# Ranking minibinder variants against C1840.07c

The target is the uncharacterized protein C1840.07c from *Schizosaccharomyces pombe*.

Target sequence: YFNVNQLFDHEFIKVFPNFKGNVEAKIKYPTVVYAIGDIHGDFPNALDVLSAAGVVSPVFPHEWTAGNATLVQTGDVVDRGPDTRKLFRWFNDLHKQAEKHGGRVVRLLGNHEFMNAKGDWRYVHPGDKASYPEPSEENRIIDWGHSGEIGNLLLSEYNVTYKDNTTGSHFMHAGLSPEWAYREETVNELGKELLSHFMSREKIPEYLEDFWAIEGPMWYRGLAQLSEEEACEVALNVTKTLNVNRLVMGHTPQFHGIVSRCEGRILLIDTGLCSAYAGERAVLRISQNDTDSIVEAVYRGKIVKL

Starting binder: SPEAEMLLKLIYLIEELIKFVERAKNYIKQGKYDEAEYVLELVEEEVRFLKEEAEKLRKEGHEEAAKRVEEVAKKLKELIKELKELLEKGDYEEAIELLRKMLELIRKLAEEIYKLAREE

Co-folded model of the target and the binder:
Amino acid sequence: YFNVNQLFDHEFIKVFPNFKGNVEAKIKYPTVVYAIGDIHGDFPNALDVLSAAGVVSPVFPHEWTAGNATLVQTGDVVDRGPDTRKLFRWFNDLHKQAEKHGGRVVRLLGNHEFMNAKGDWRYVHPGDKASYPEPSEENRIIDWGHSGEIGNLLLSEYNVTYKDNTTGSHFMHAGLSPEWAYREETVNELGKELLSHFMSREKIPEYLEDFWAIEGPMWYRGLAQLSEEEACEVALNVTKTLNVNRLVMGHTPQFHGIVSRCEGRILLIDTGLCSAYAGERAVLRISQNDTDSIVEAVYRGKIVKL
Amino acid sequence: SPEAEMLLKLIYLIEELIKFVERAKNYIKQGKYDEAEYVLELVEEEVRFLKEEAEKLRKEGHEEAAKRVEEVAKKLKELIKELKELLEKGDYEEAIELLRKMLELIRKLAEEIYKLAREE
């Protein structure tokens, strides 16, 4: 009857109102933000959960279907899986498509992107390397440098943090300690400086050492790993400092699904999505109107309120 | 103080190591070997930071503590290599025992660092 290959336009929505899954909810909540955590080179699993959420088409070429919504990808696209280049290109294309509808794809830096830029390839999948022509290592070095396709995307399109004022949500890969929350306005520029130093194989200047440290923005796990009471004390401080309602982060895996802590102030969205780790596949969805937010974990086949 | 901050960072790191090693051990007991391997990669990341903190300890004049932290970091790195080999071979009971040994080592280091912090 109707063919799934006819996805992505307003005519499709008229004919298949239930396909997007979220169209009727969007009428009640005109602002929708999706977030997806660590992907680690697994295009099929990213596609599976993003299409189940109605963000992209399940049918090739897997284009944007979320209208004017925002998708935030919180870093760690690289390593462990083979589909690194495909994923970076796909998210860049999705952003261009989303802009045509008033939407956007916000792409954030994870610690594994920094590791790759500095030449720390201990977790790079062989299929990632093999995606480059021989000499594959030299071509990958170029691609991740100042002149490369990936390197240029990271320097021009990626930040460490994203604050969404409409939903009152703050997104990043790892997390901010109270000290770094106090300095949040510096984080994106410091991250760009560090990335550039890494791409040039330069020694980290002293003023960037604390940024890259275990308590710095690319590594901090306190919001995920401290006790509920301690993490909540940190989150109350950080949310007040940043003037947001919630903090969304990947980096610390939650293999059984998206975790909410501190009455929804902490949202942990790294679910070990990469197939090698057998974690749940989930996308965060935040739906907002003038007075209310609904925060949900979207799985294949179910939606759970958080 | 710079010295107090350095010790707090080290205590935080040690506590994270304990949590990750315990999680890996529990995953192996549950037959969740892929999850255990992912957590062990996180342990490797934390061990690297442990070595970096040892260098900071040395710069601040804590040579004996720095040597102790370096010794533990080196031993953990060796044990992680052995652990990965055991997991590849399916020697899960030996892997669990090795993780217990790692926890003993890390907890003893934690006691030493807590003592140092109180002497300040």

All structures and binding outcomes here are computed predictions from modelled interfaces, not measurements.

## Step 1: Lys19His

Problem: The starting binder is the first baseline. What happens when Lys19His puts an imidazole ring on its helix 1?

Solution: The variant ranks about the same, and the baseline stays. Lys19 has no consistent partner on the target. With histidine, the binder cannot be placed reliably, so contacts explain little.

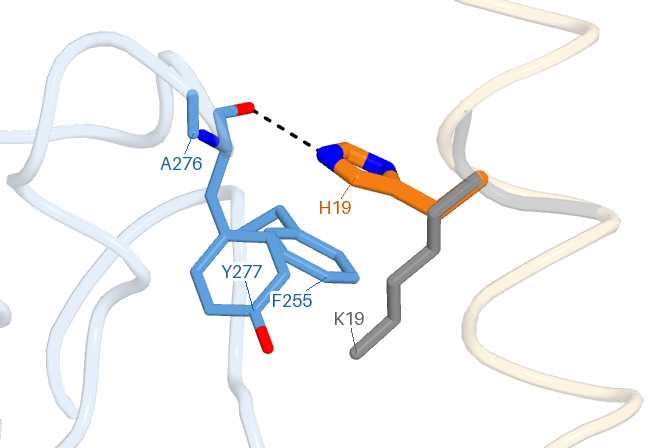
Lys19His near target Phe255, Ala276 and Tyr277, with the old binder overlaid on the new pose, the old side chain gray, the new one orange and target residues blue. Throughout, dashed lines are the polar contacts of just the one model drawn; the description keeps to bonds found in a majority of the models.

## Step 2: Lys19Tyr

Problem: How does Lys19Tyr, a larger ring at the same position, compare?

Solution: Predicted affinity rises sharply, and this becomes the baseline. Unlike lysine, Tyr19 hydrogen-bonds to target Gln225 and rests against target Pro253 and Phe255. A ring tipped with a hydroxyl plausibly suits this nonpolar patch beside an amide. The binder also shifts, bringing its Leu42 against target Ala276.

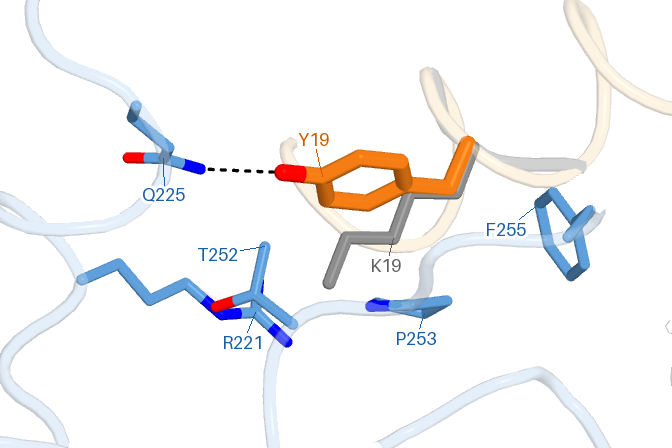
Lys19Tyr with target Gln225, Pro253 and Phe255, the old binder overlaid on the new pose.

## Step 3: Tyr12Arg

Problem: Tyr12Arg trades a helix 1 ring for a positive charge. Which way does the ranking move?

Solution: The variant ranks far lower and is set aside. Tyr12 hydrogen-bonds to target His112 and nestles against target Tyr123, Trp219 and Arg221. The arginine variant has no dependable pose, perhaps because it loses the ring's packing and brings like charge toward Arg221.

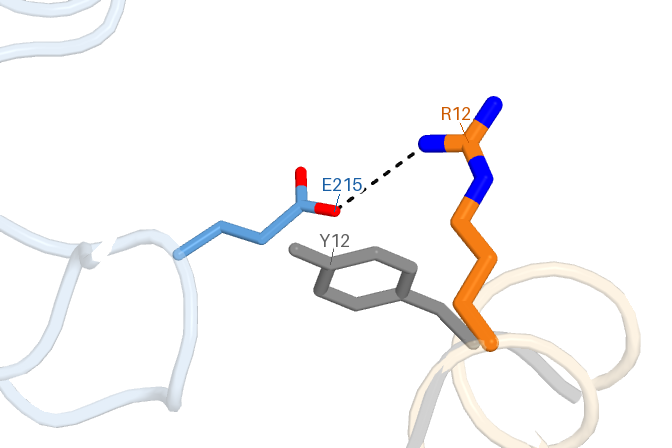
Tyr12Arg with target Glu215, the old binder overlaid on the new pose.

## Step 4: Tyr12Trp

Problem: What if that position stays aromatic, through Tyr12Trp?

Solution: This is expected to be a much weaker binder, so Tyr12 stays. The variant's placement is uncertain. Tryptophan is bulkier and lacks the hydroxyl, which suggests that the site around target His112 needs tyrosine's particular shape or hydrogen bond.

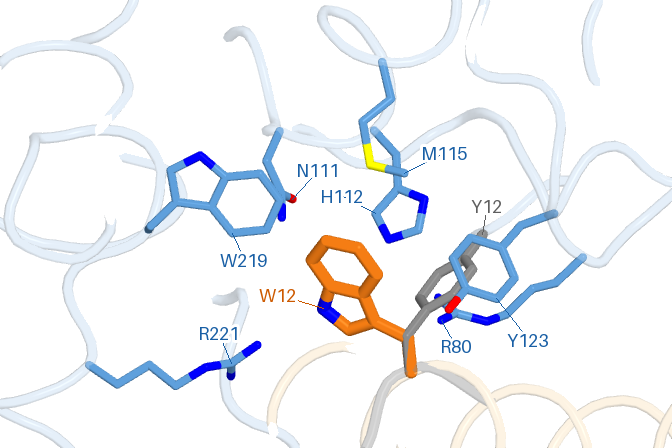
Tyr12Trp with target His112, Tyr123, Trp219 and Arg221, the old binder overlaid on the new pose.

## Step 5: Tyr27Leu

Problem: Tyr27Leu puts a smaller, aliphatic side chain late in helix 1. What follows?

Solution: The design ranks far higher and becomes the baseline. Tyr27 hydrogen-bonds to the backbone of target Tyr277 and leans on target Ala278, which leucine only grazes. These local losses do not explain the gain.

Elsewhere, binder Glu15 gains a hydrogen bond to target Gln225, while binder Glu35 and Leu42 meet target Ala278 and Tyr277, respectively. Binder Lys9 no longer sits near the like-charged target Arg122, although binder Glu16 and Tyr38 lose their respective contacts with target Tyr277 and Ala276. Leucine may let the whole interface settle more favorably.

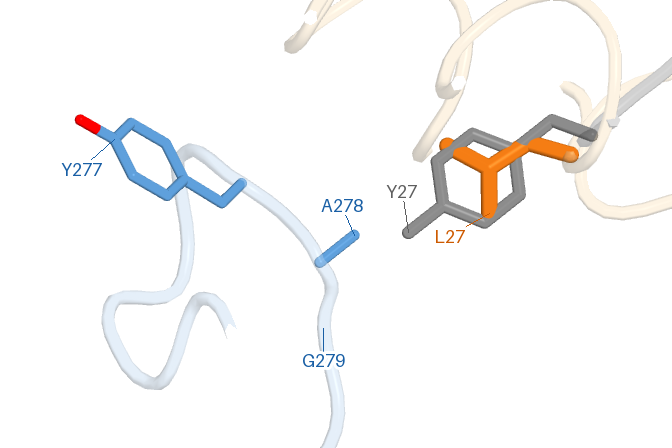
Tyr27Leu beside target Tyr277, Ala278 and Gly279.

## Step 6: Leu8Trp

Problem: How does the baseline respond to Leu8Trp, which enlarges a hydrophobic residue early in helix 1?

Solution: Predicted affinity falls steeply, and the swap is dropped. Leu8 sits against target Trp212, Ile214 and Trp219. Tryptophan yields no trustworthy pose, possibly because its fused rings are too large for this patch.

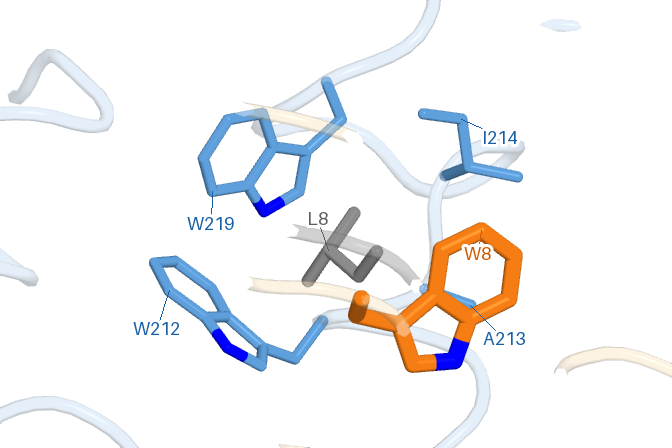
Leu8Trp with target Trp212, Ala213, Ile214 and Trp219.

## Step 7: Leu8Phe/Asn26Met

Problem: What comes of Leu8Phe/Asn26Met, with swaps toward opposite ends of helix 1?

Solution: The ranking hardly moves, and neither swap is kept. Phe8 retains leucine's partners and adds target Ala213, while Met26, like asparagine, only brushes target His256. Binder Glu5 gains packing with target Trp212, but binder Ser1 and Ile11 lose target Glu209 and Ile214. A single ring appears to fit at position 8, with gains and losses perhaps cancelling.

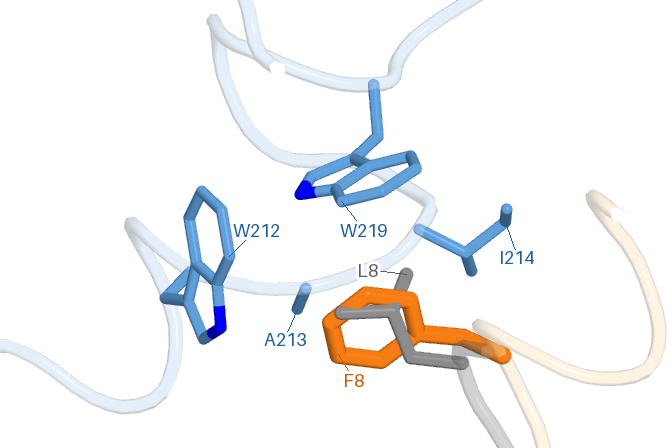
Leu8Phe with target Trp212, Ala213, Ile214 and Trp219.

## Step 8: Glu15Ala

Problem: Glu15Ala removes a negative charge from the middle of helix 1. What is the effect?

Solution: A far weaker binder is expected, so Glu15 remains. Its carboxylate forms a salt bridge with target Arg221 and a hydrogen bond with target Gln225. Alanine's side chain can make neither, and the pose becomes uncertain, suggesting that glutamate helps anchor the helix.

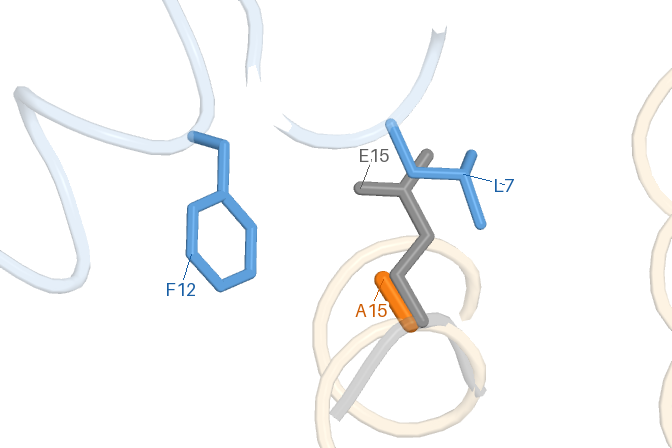
Glu15Ala with target Leu7 and Phe12, the old binder overlaid on the new pose.

## Step 9: Asn26Gln/Phe49Tyr

Problem: Asn26Gln/Phe49Tyr lengthens an amide on helix 1 and adds a hydroxyl on helix 2. Where does it rank?

Solution: It comes out about level, leaving the baseline unchanged. Gln26 reaches target His256 to pack and hydrogen-bond. Tyr49 keeps phenylalanine's contacts with target Arg122 and Tyr123 and adds a hydrogen bond to the Arg122 backbone. Binder Tyr12 also gains packing against target His112. The new hydrogen bonds may merely repay the cost of displacing water.

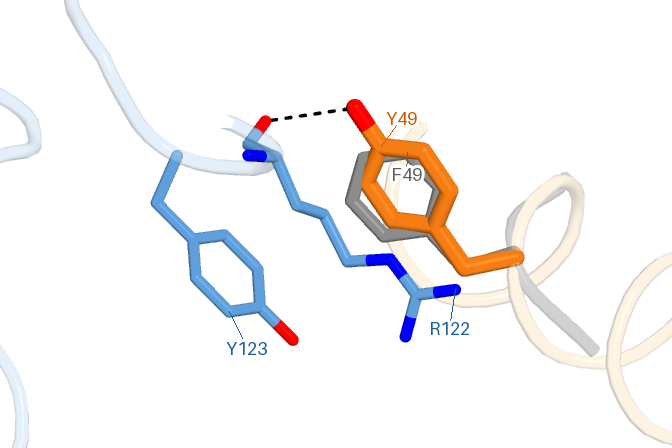
Phe49Tyr beside target Arg122 and Tyr123.

## Step 10: Tyr19Ala/Phe49Trp

Problem: What results when Tyr19Ala/Phe49Trp removes a ring from helix 1 and enlarges one on helix 2?

Solution: The pair ranks lower and is not carried forward. Ala19 gives up tyrosine's contacts with target Gln225, Thr252 and Pro253, and just skims target Phe255. Trp49 keeps target Arg122 but loses Tyr123. Binder Glu15 and Glu52 also lose target Gln225 and Arg122, though binder Glu45 gains a salt bridge to target Arg80. Step 2 makes the missing tyrosine a plausible cause, but the swaps are not separated here.

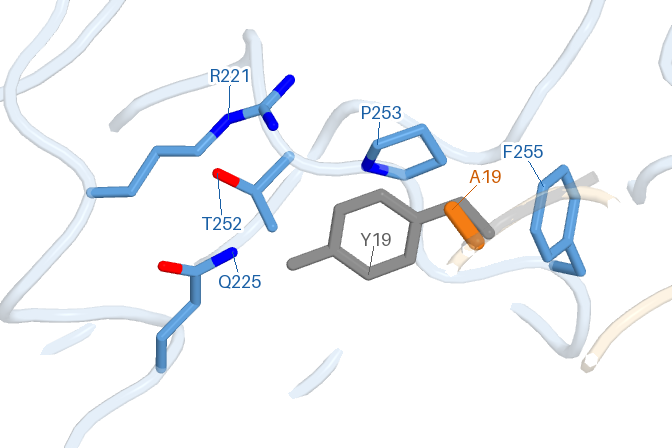
Tyr19Ala with target Gln225, Thr252, Pro253 and Phe255.

## Step 11: Lys9Phe/Asn26Glu

Problem: On helix 1, Lys9Phe/Asn26Glu replaces a charge with a ring and an amide with an acid. How does it fare?

Solution: Predicted affinity rises slightly, and both swaps enter the baseline. Lys9 touches target Met115 and forms a salt bridge with target Asp120, but lies near the positive target Lys118. Phe9 sheds both attraction and repulsion, lying against target Met115 and Trp219. Glu26 hydrogen-bonds to target His256, which asparagine hardly reaches. Binder Glu5 and Leu8 gain packing, while binder Glu52 loses its salt bridge to target Arg122. Either swap could supply the small benefit.

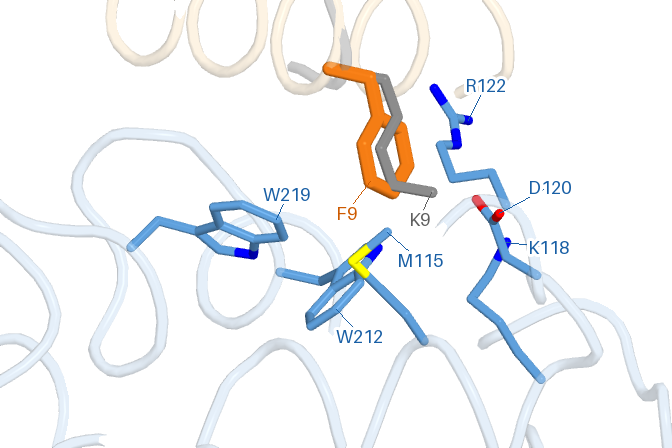
Lys9Phe with target Met115, Lys118, Asp120 and Trp219.

## Step 12: Leu42Tyr

Problem: What does Leu42Tyr do by placing a phenol ring on helix 2?

Solution: Predicted affinity is essentially unchanged, and leucine stays. Leu42 contacts target Ala276 and Tyr277. Tyrosine keeps Ala276 but exchanges Tyr277 for target Arg80, hydrogen-bonding to its backbone. Binder Glu16 and Phe20 gain contacts as binder Glu5 and Ile11 lose some, which looks like an even trade.

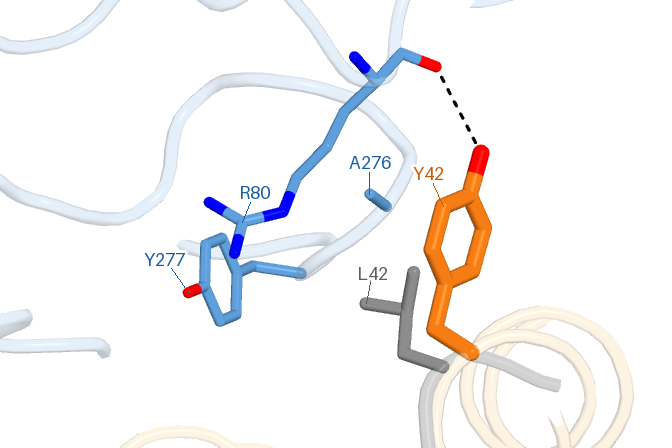
Leu42Tyr with target Arg80, Ala276 and Tyr277.

## Step 13: Leu42Met/Glu46Trp

Problem: Leu42Met/Glu46Trp gives helix 2 a flexible chain and a large ring. How does it compare?

Solution: It ranks far lower, and both swaps are discarded. In the baseline, Leu42 rests on target Ala276 and Tyr277, while Glu46 forms a salt bridge with target Arg80 and a hydrogen bond with target Tyr123. The variant cannot be positioned reliably. Losing the acid may be responsible, but neither swap is tested alone.

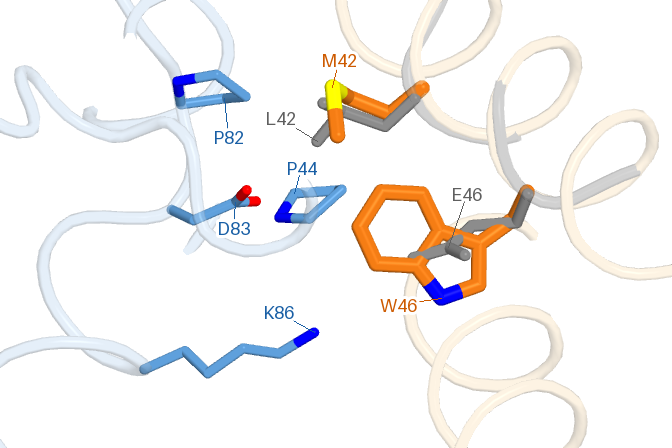
Leu42Met/Glu46Trp with target Pro44, Pro82, Asp83 and Lys86, the old binder overlaid on the new pose.

## Step 14: Phe20Asp

Problem: What happens when Phe20Asp substitutes a short acid for a helix 1 ring?

Solution: The variant is expected to be a weaker binder, and the baseline holds. Phe20 lies against target Phe255 and Tyr277, whereas aspartate keeps only Tyr277. A carboxylate probably suits this aromatic surface poorly. Binder Phe9 and Tyr12 gain contacts, but binder Ser1, Glu5 and Leu8 lose some.

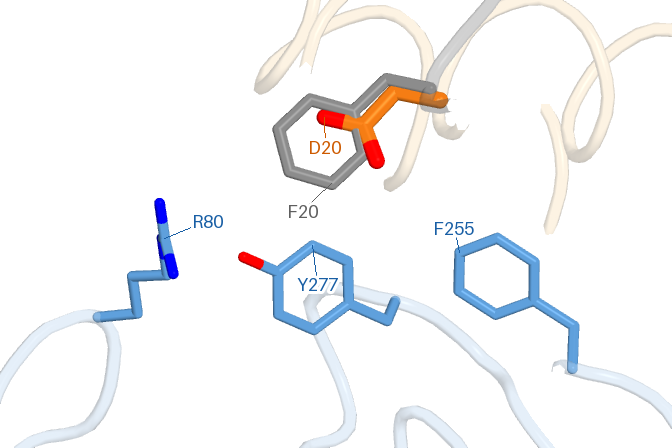
Phe20Asp with target Arg80, Phe255 and Tyr277.

## The resulting design

The best design is the baseline from step 11, carrying Lys9Phe/Lys19Tyr/Asn26Glu/Tyr27Leu. It ranks far higher than the start, and its interface is predicted with confidence.

Final binder: SPEAEMLLFLIYLIEELIYFVERAKELIKQGKYDEAEYVLELVEEEVRFLKEEAEKLRKEGHEEAAKRVEEVAKKLKELIKELKELLEKGDYEEAIELLRKMLELIRKLAEEIYKLAREE

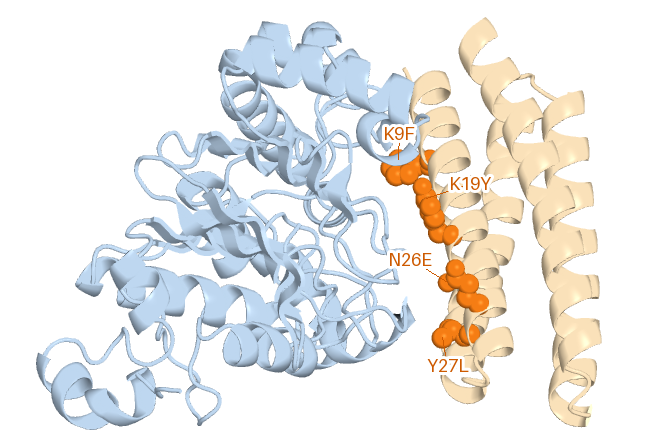
The whole final complex, with the target pale blue, the binder pale orange and side chains that differ from the start as orange spheres.

## What this target wants from a binder

On binder helix 1, the predictions favor tyrosines that both pack and hydrogen-bond: Tyr12 by target His112, and Tyr19 by target Gln225 and Pro253. They favor hydrophobic side chains too, with leucine or phenylalanine at position 8 against target Trp212, Ile214 and Trp219, and Phe20 against target Phe255 and Tyr277. Acids face the target's arginines, with binder Glu15 pairing with Arg221, Glu46 with Arg80, and the untested Glu16 with both.

Leucine is strongly preferred to tyrosine at binder position 27, despite little direct contact, while Phe9 and Glu26 help slightly as a pair. On helix 2, Leu42 and Phe49 supply packing, and tyrosine appears tolerated at either.

The predictions argue against tryptophan at binder positions 8 and 12, arginine at 12, alanine at 15 and aspartate at 20. They also disfavor the paired swaps that remove Tyr19 or Glu46.